Researcher: The target is a bacterial DUF3781 domain-containing protein: MNADHELLKNLDRLHTTELGIKRIKRNLSLDTDNVVDWCKTEINSANAVIIRNGKNWYVNVDNCIITINAYSYTIITAHKEN

The starting binder is a nanobody, numbered sequentially along its chain: QVQLQESGGGLVQAGGSLRLSCAASGRTSSLRAMGWFRQAPGKEREFVTAISRSGGFTNYADSVKGRFTISRDNAKNTAYLQMNSLKPEDTAVYYCAGQGRRSPGSPLRETYWGQGTQVTVSS

Predicted complex (target, then binder):
């Protein structure tokens, strides 16, 4: 019930790995200096849909899907929706 | 102010199929995602599936992948859940859920719920 409150309240805990940065930039063709900040902005969008399924959050916004581990707050990947 | 009404629940034999519908009314222009949760007696409510407004993003609990399919018809403001290869462990009250657009500057968002429809799968 409070699922998206928890993620939105804890955006500062978000992080990813060097491989995660490369994967997200490739998947989305991003040209940004800070992939994690880009993800935080997208997640905080009023139009973002946030779903908890199993151990992950799935955020759908701007034709993108961002996958986040709900326990570690690691951004696993992001990619364009079909 | 979105109201959700489920229909299509009932009794079915194991291996059978059932189709649930969830009609949304009210301020449906703010409705982004729709989905289904279920609650079996003595258990917590669990996520089943969700679909984005465009239909381009669908997500399924592992326990139902390959057997259940979510779809939506935005002209009718209705989501559908096709349930195939039903098992006794699928027995639960199924709740339609909707997620609206979040107000700017606010972390608070309303999740809308239907009253639920019973699905019973006999062996």
């Amino acid at each position: 019930m409070n699922a998206d409150h928890e993620l939105l309240k804890n955006l500062d805990r978000l992080h990813t790995t060097e491989l995660g940065i490369k994967r997200i930039k490739r998947n989305l063709s991003l040209d940004t200096d800070n992939v994690v900040d880009w993800c935080k902005t997208e997640i905080n969008s009023a139009n973002a849909v946030i779903i908890r399924n199993g151990k992950n959050w799935y955020v759908n916004v701007d034709n993108c899907i961002i996958t986040i581990n709900a326990y570690s707050y690691t951004i696993i990947t992001a990619h364009k929706e079909n | 102010q979105v109201q959700l009404q489920e229909s299509g629940g009932g009794l079915v034999q194991a291996g059978g199929s059932l189709r649930l519908s969830c009609a949304a009314s009210g301020r449906t222009s703010s409705l982004r995602a729709m989905g289904w949760f279920r609650q079996a007696p003595g258990k917590e409510r669990e996520f089943v599936t969700a679909i984005s407004r465009s239909g381009g993003f669908t997500n399924y609990a592992d326990s139902v992948k390959g057997r259940f399919t979510i779809s939506r018809d935005n002209a009718k403001n209705t989501a559908y859940l096709q349930m195939n290869s039903l098992k006794p462990e699928d027995t639960a009250v199924y709740y339609c859920a909707g997620q609206g657009r979040r107000s700017p500057g606010s972390p608070l968002r309303e999740t809308y719920w239907g009253q639920g429809t019973q699905v019973t799968v006999s062996s």

How does it sit?

Modeller: Its CDR2 and nearby framework cover the target strand bearing V49, I51 and N53, while CDR3 reaches target N44 to I50 and the N-terminus. All structures and binding effects here are computed, not measured, and may be mistaken.

Researcher: Binder R32 in CDR1 grazes target N47 and V49, and G56 in CDR2 grazes target E81 and N82. Briefly, what do R32K and G56R together do to predicted binding?

Modeller: They impair it greatly. No reliable pose emerges, and the two replacements' effects cannot be separated.

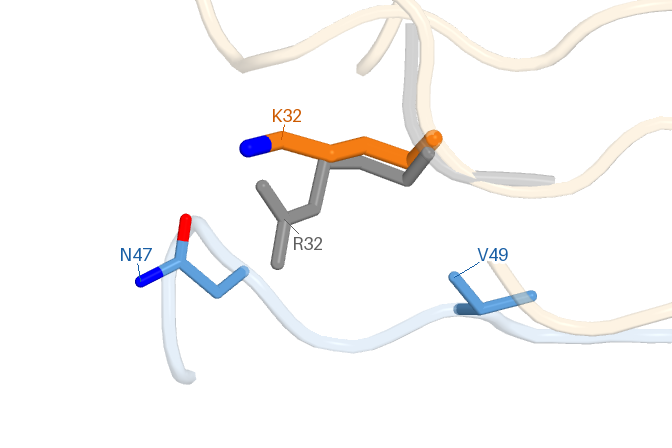
R32K overlaid on the earlier pose near target N47 and V49, with the old side chain gray, the new orange and target residues blue. Throughout, dashed lines are the polar contacts of just the one model drawn; the discussion ignores those that don't recur across predictions.

Researcher: R101 in CDR3 rests on target A46 and hydrogen-bonds to N47. Does R101P raise, lower or preserve predicted binding?

Modeller: It lowers it. Proline only brushes those residues and cannot donate the hydrogen bond, which probably matters even though binder R32 picks up one to target N47.

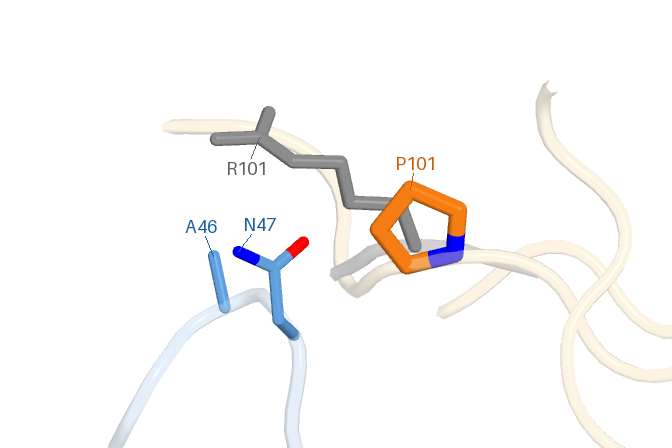
R101P beside target A46 and N47.

Researcher: Take G56, at the edge of target E81 and N82. True or false: G56D is predicted to weaken binding.

Modeller: True, severely, leaving no convincing pose. Aspartate may crowd this turn or repel target E81.

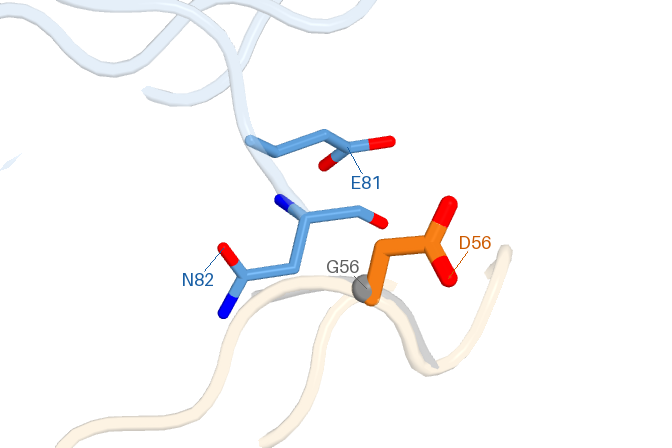
G56D overlaid on the earlier pose near target E81 and N82.

Researcher: In CDR3, S103 has no stable contact, and P107 makes a backbone hydrogen bond to target H5. Do S103L and P107Y together weaken modelled binding?

Modeller: No, they strengthen it, and this becomes the working design. Y107 lies against target L8 and K9, while L103 finds no lasting partner. Covering that helix plausibly helps, though neither replacement is isolated.

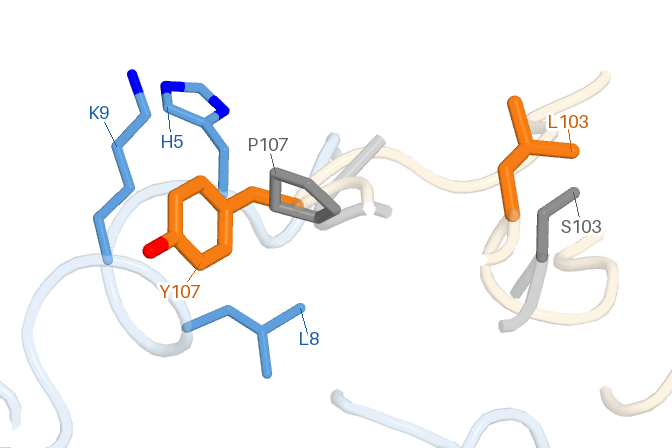
P107Y and S103L, with target H5, L8 and K9.

Researcher: F57 in CDR2 sits against target I51, Y58, N60 and I65. Is predicted binding stronger or weaker with F57I?

Modeller: Much weaker, with no dependable pose. Isoleucine is hydrophobic too, but probably cannot span the surface that the flat ring covers.

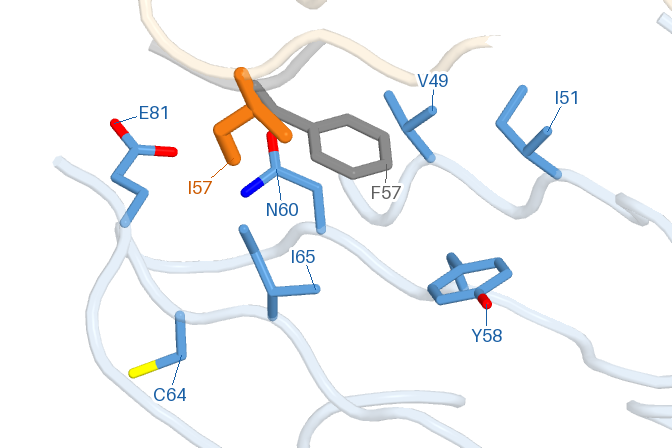
F57I overlaid on the earlier pose near target I51, Y58, N60 and I65.

Researcher: R32 skims target N47 and V49, and Y107 covers target L8 and K9. Is R32G with Y107W a predicted improvement?

Modeller: No, a large step backward. W107 keeps both partners, but G32 has no steady contact, and binder R102 loses its hold on target A46. Either a looser CDR1 or the bulkier ring could be responsible.

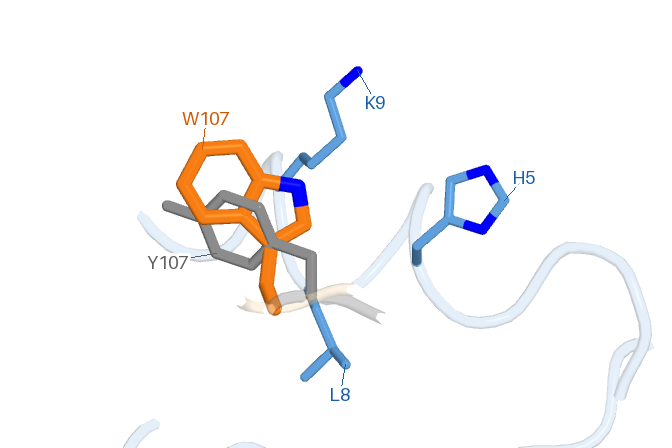
Y107W beside target H5, L8 and K9.

Researcher: Back to F57, on target I51, Y58, N60 and I65. What does F57L do to predicted binding?

Modeller: It impairs it badly, and the pose is again uncertain. With two aliphatic side chains faring alike, the ring's size and shape seem to matter.

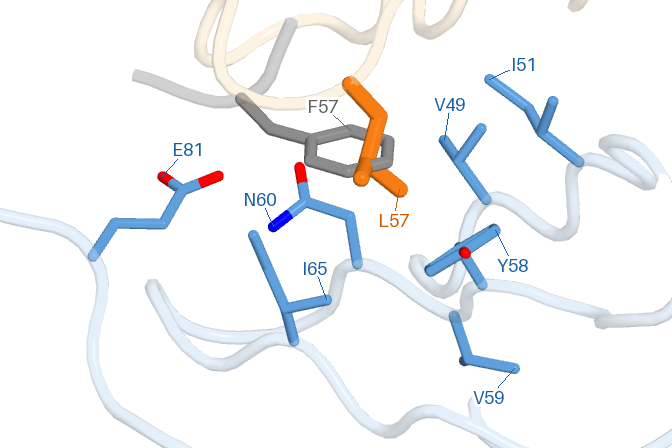
F57L near target I51, Y58, N60 and I65.

Researcher: G98, at the base of CDR3, just reaches target M1. Does G98P raise, lower or preserve modelled binding?

Modeller: It lowers it sharply, with no trustworthy pose. So faint a contact explains little; proline may distort the backbone where the loop begins.

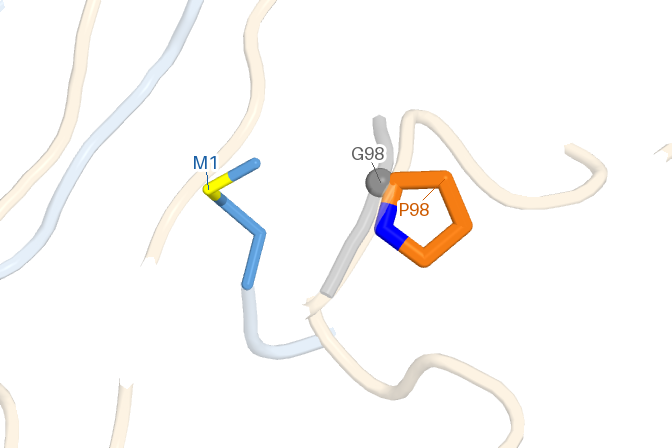
G98P overlaid on the earlier pose near target M1.

Researcher: R32 still only grazes target N47 and V49. True or false: R32K alone weakens predicted binding.

Modeller: False, it strengthens it, and K32 joins the working design. Lysine hydrogen-bonds to target N47, perhaps because its compact tip fits this loop better. That casts suspicion on G56R in the earlier pair, although the background differs.

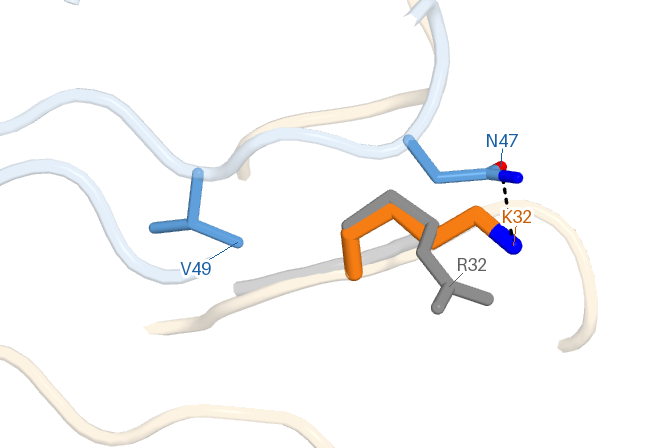
R32K beside target N47 and V49.

Researcher: R109 in CDR3 packs and forms a salt bridge with target D4, and hydrogen-bonds to the target's A48 backbone. Does R109L weaken predicted binding?

Modeller: No, it strengthens it, so the working design takes L109. Leucine nestles against target H5 and I50. Binder Y107 gains packing on target D4 and a backbone bond to H5, and binder L108 reaches target N2. Snug nonpolar packing apparently outweighs a salt bridge that competes with water.

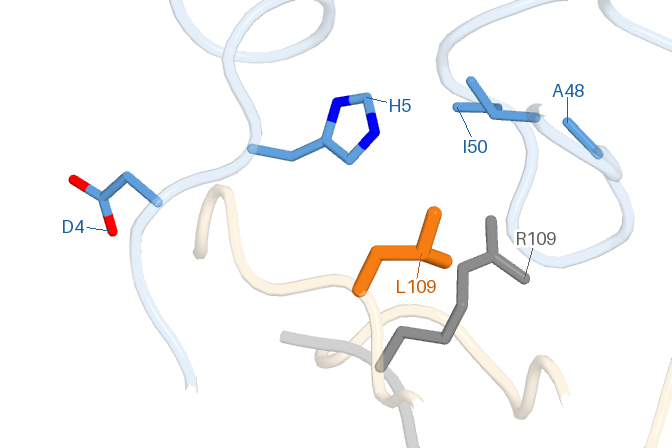
R109L among target D4, H5, A48 and I50.

Researcher: Y107 now touches target D4, L8 and K9, with that backbone bond to H5. Is Y107L predicted to bind more strongly or more weakly?

Modeller: Neither; about equal, so Y107 stays. Leucine keeps all those contacts, suggesting that the ring is dispensable here.

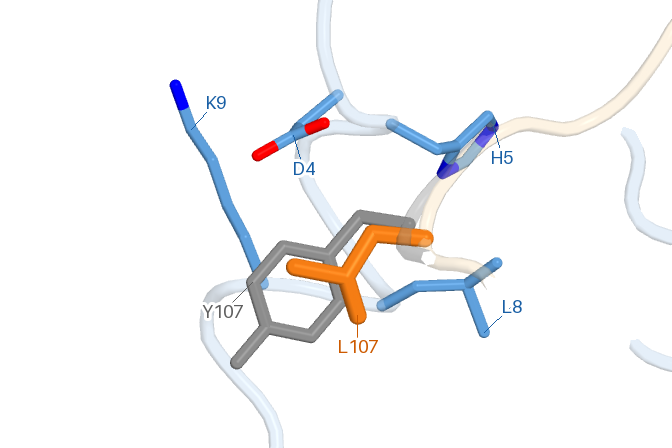
Y107L beside target D4, H5, L8 and K9.

Researcher: At the same site, against target D4, H5, L8 and K9, is Y107R a predicted improvement?

Modeller: No, roughly equal, and tyrosine remains. Arginine preserves the same contacts, presumably packing with its hydrocarbon stem.

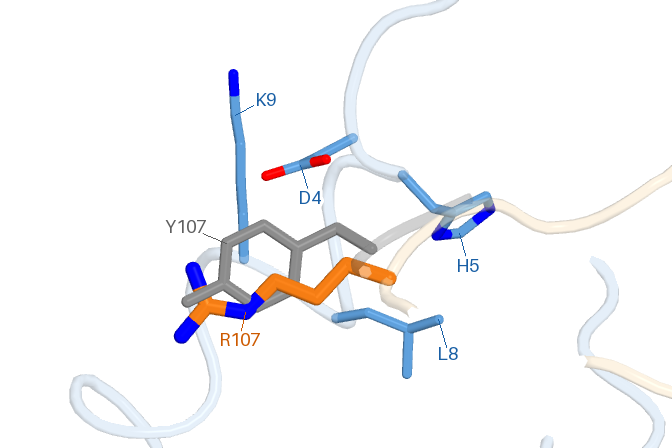
Y107R beside target D4, H5, L8 and K9.

Researcher: In the working design, K32 lies on target N47 and hydrogen-bonds to the A46 and A48 backbone, while L109 meets target H5 and I50. How do K32R and L109Y together affect predicted binding?

Modeller: They impair it greatly. R32 keeps the packing but loses both bonds. Y109 touches target L8 and I50 and bonds to the A3 and A48 backbone, but leaves H5. The reversal at 32 probably costs something; tyrosine's share is unclear.

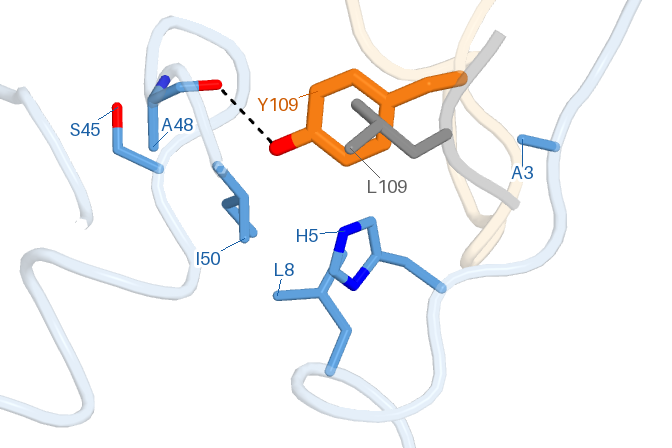
L109Y among target A3, H5, L8, A48 and I50.

Researcher: G56 now brushes only target E81. In this background, does G56D raise, lower or preserve predicted binding?

Modeller: It lowers it, though less drastically than before. Aspartate gains nothing with target E81, and binder F57 and L108 lose contact with target I51 and A3 respectively. Crowding or repulsion remains plausible.

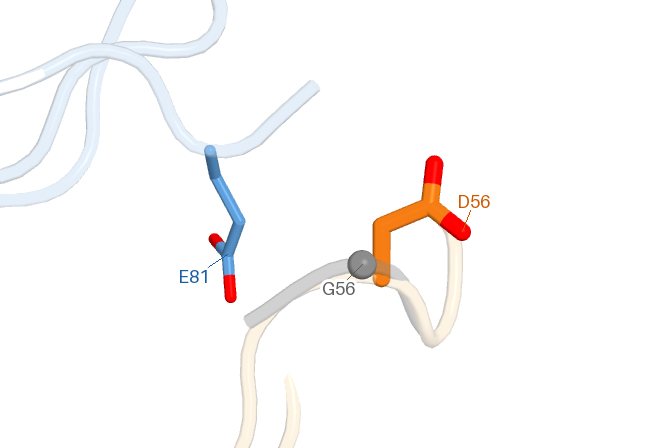
G56D beside target E81.

Researcher: N59 in CDR2 hydrogen-bonds to target N53 and packs against N53 and Y58. True or false: N59D weakens predicted binding.

Modeller: True, by a lot. Aspartate keeps its contacts with target N53 but loses Y58. A charge may be costly to bury where a neutral amide sat.

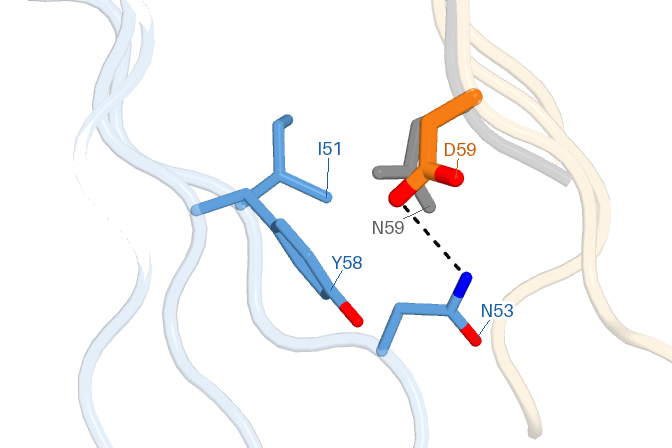
N59D near target I51, N53 and Y58.

Researcher: F57 now covers target V49, I51, N60 and I65, and N59 meets target N53 and Y58. Do F57N and N59Q together weaken modelled binding?

Modeller: Yes, heavily, and no credible pose remains. Losing the ring could suffice, given the other replacements at 57, so glutamine's effect is unknown.

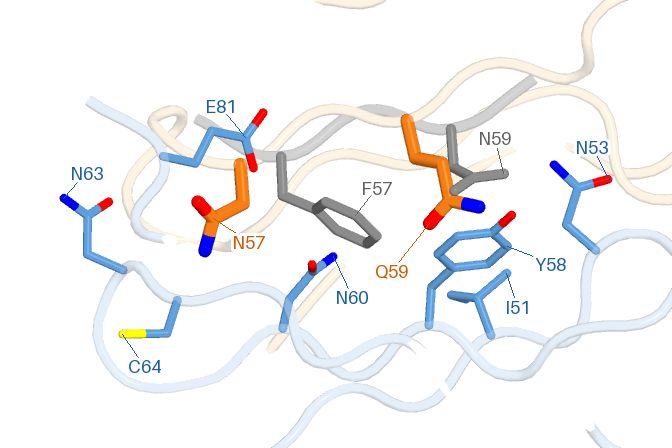
F57N and N59Q near target I51, N53, Y58 and N60.

Researcher: With G56 just touching target E81, is predicted binding stronger or weaker for G56Y?

Modeller: Weaker. Tyrosine hardly engages target E81, and binder F57 slips off target I51. Since an uncharged residue also hurts, bulk or backbone strain may matter beyond charge.

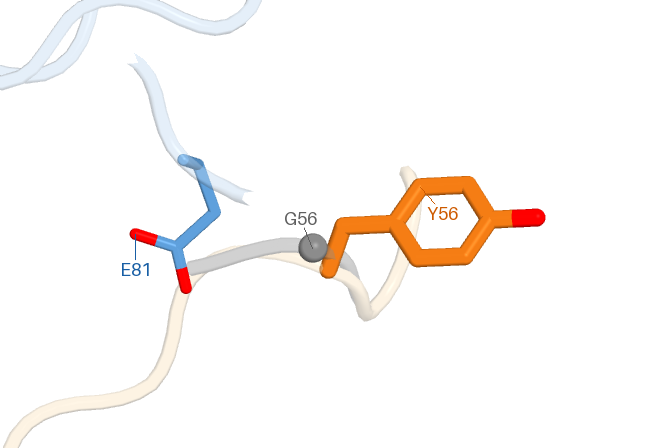
G56Y beside target E81.

Researcher: S52 in CDR2 grazes target N60, and Y107 lies along target D4, H5, L8 and K9. Is S52Y with Y107G a predicted improvement?

Modeller: No, a major step backward. Y52 takes up target V49, I51, N60 and I65, while binder F57 loses V49 and I51. G107 only skims target H5 and L8. Competition between the rings and lost helix packing could both contribute.

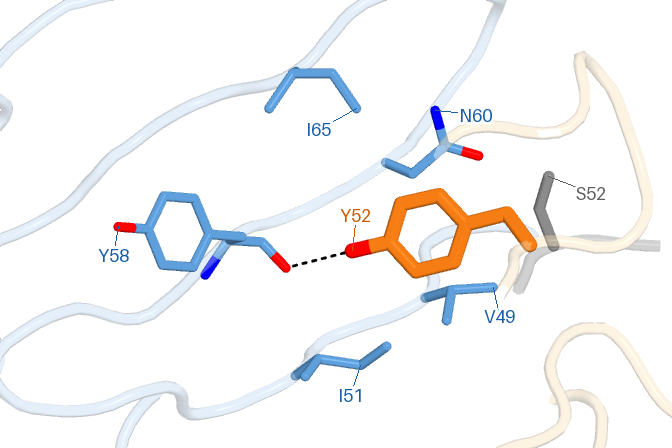
S52Y among target V49, I51, Y58, N60 and I65.

Researcher: What does G56S, at that light contact with target E81, do to predicted binding?

Modeller: It has no clear effect, so glycine stays. Serine hydrogen-bonds to target E81 and seems small enough to be tolerated. Binder F57 loses target I51 here too, so that loss alone cannot explain the aspartate and tyrosine results.

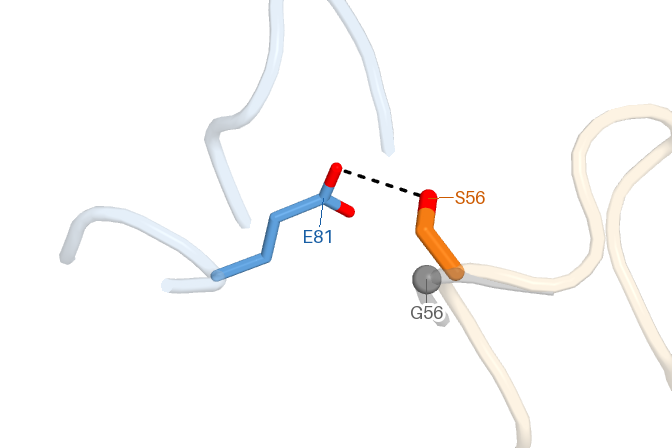
G56S beside target E81.

Researcher: Which design is best overall?

Modeller: The one carrying R32K, S103L, P107Y and R109L, with a confidently modelled interface and far better predicted binding than the start: QVQLQESGGGLVQAGGSLRLSCAASGRTSSLKAMGWFRQAPGKEREFVTAISRSGGFTNYADSVKGRFTISRDNAKNTAYLQMNSLKPEDTAVYYCAGQGRRLPGSYLLETYWGQGTQVTVSS

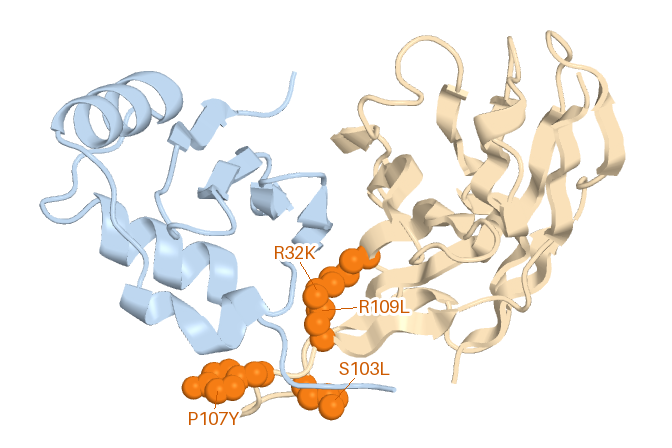
The final complex, target pale blue and binder pale orange, with side chains that differ from the start as orange spheres.

Researcher: What does this target want from a binder?

Modeller: The predictions favor phenylalanine at binder 57 over target V49, I51, N60 and I65, with neutral asparagine at 59 against target N53 and Y58. They prefer lysine at 32 for the target's A46 to A48 loop, and leucine at 109 against target H5 and I50. At 107, tyrosine, leucine and arginine cover target L8 and K9 about equally well. Binder F47, Y60, Q99 and R102 also contact the target, but are never varied.

The predictions disfavor losing the ring at 57, aspartate at 59, and proline at 98 or 101. Position 56 does best kept small and neutral, as glycine or serine.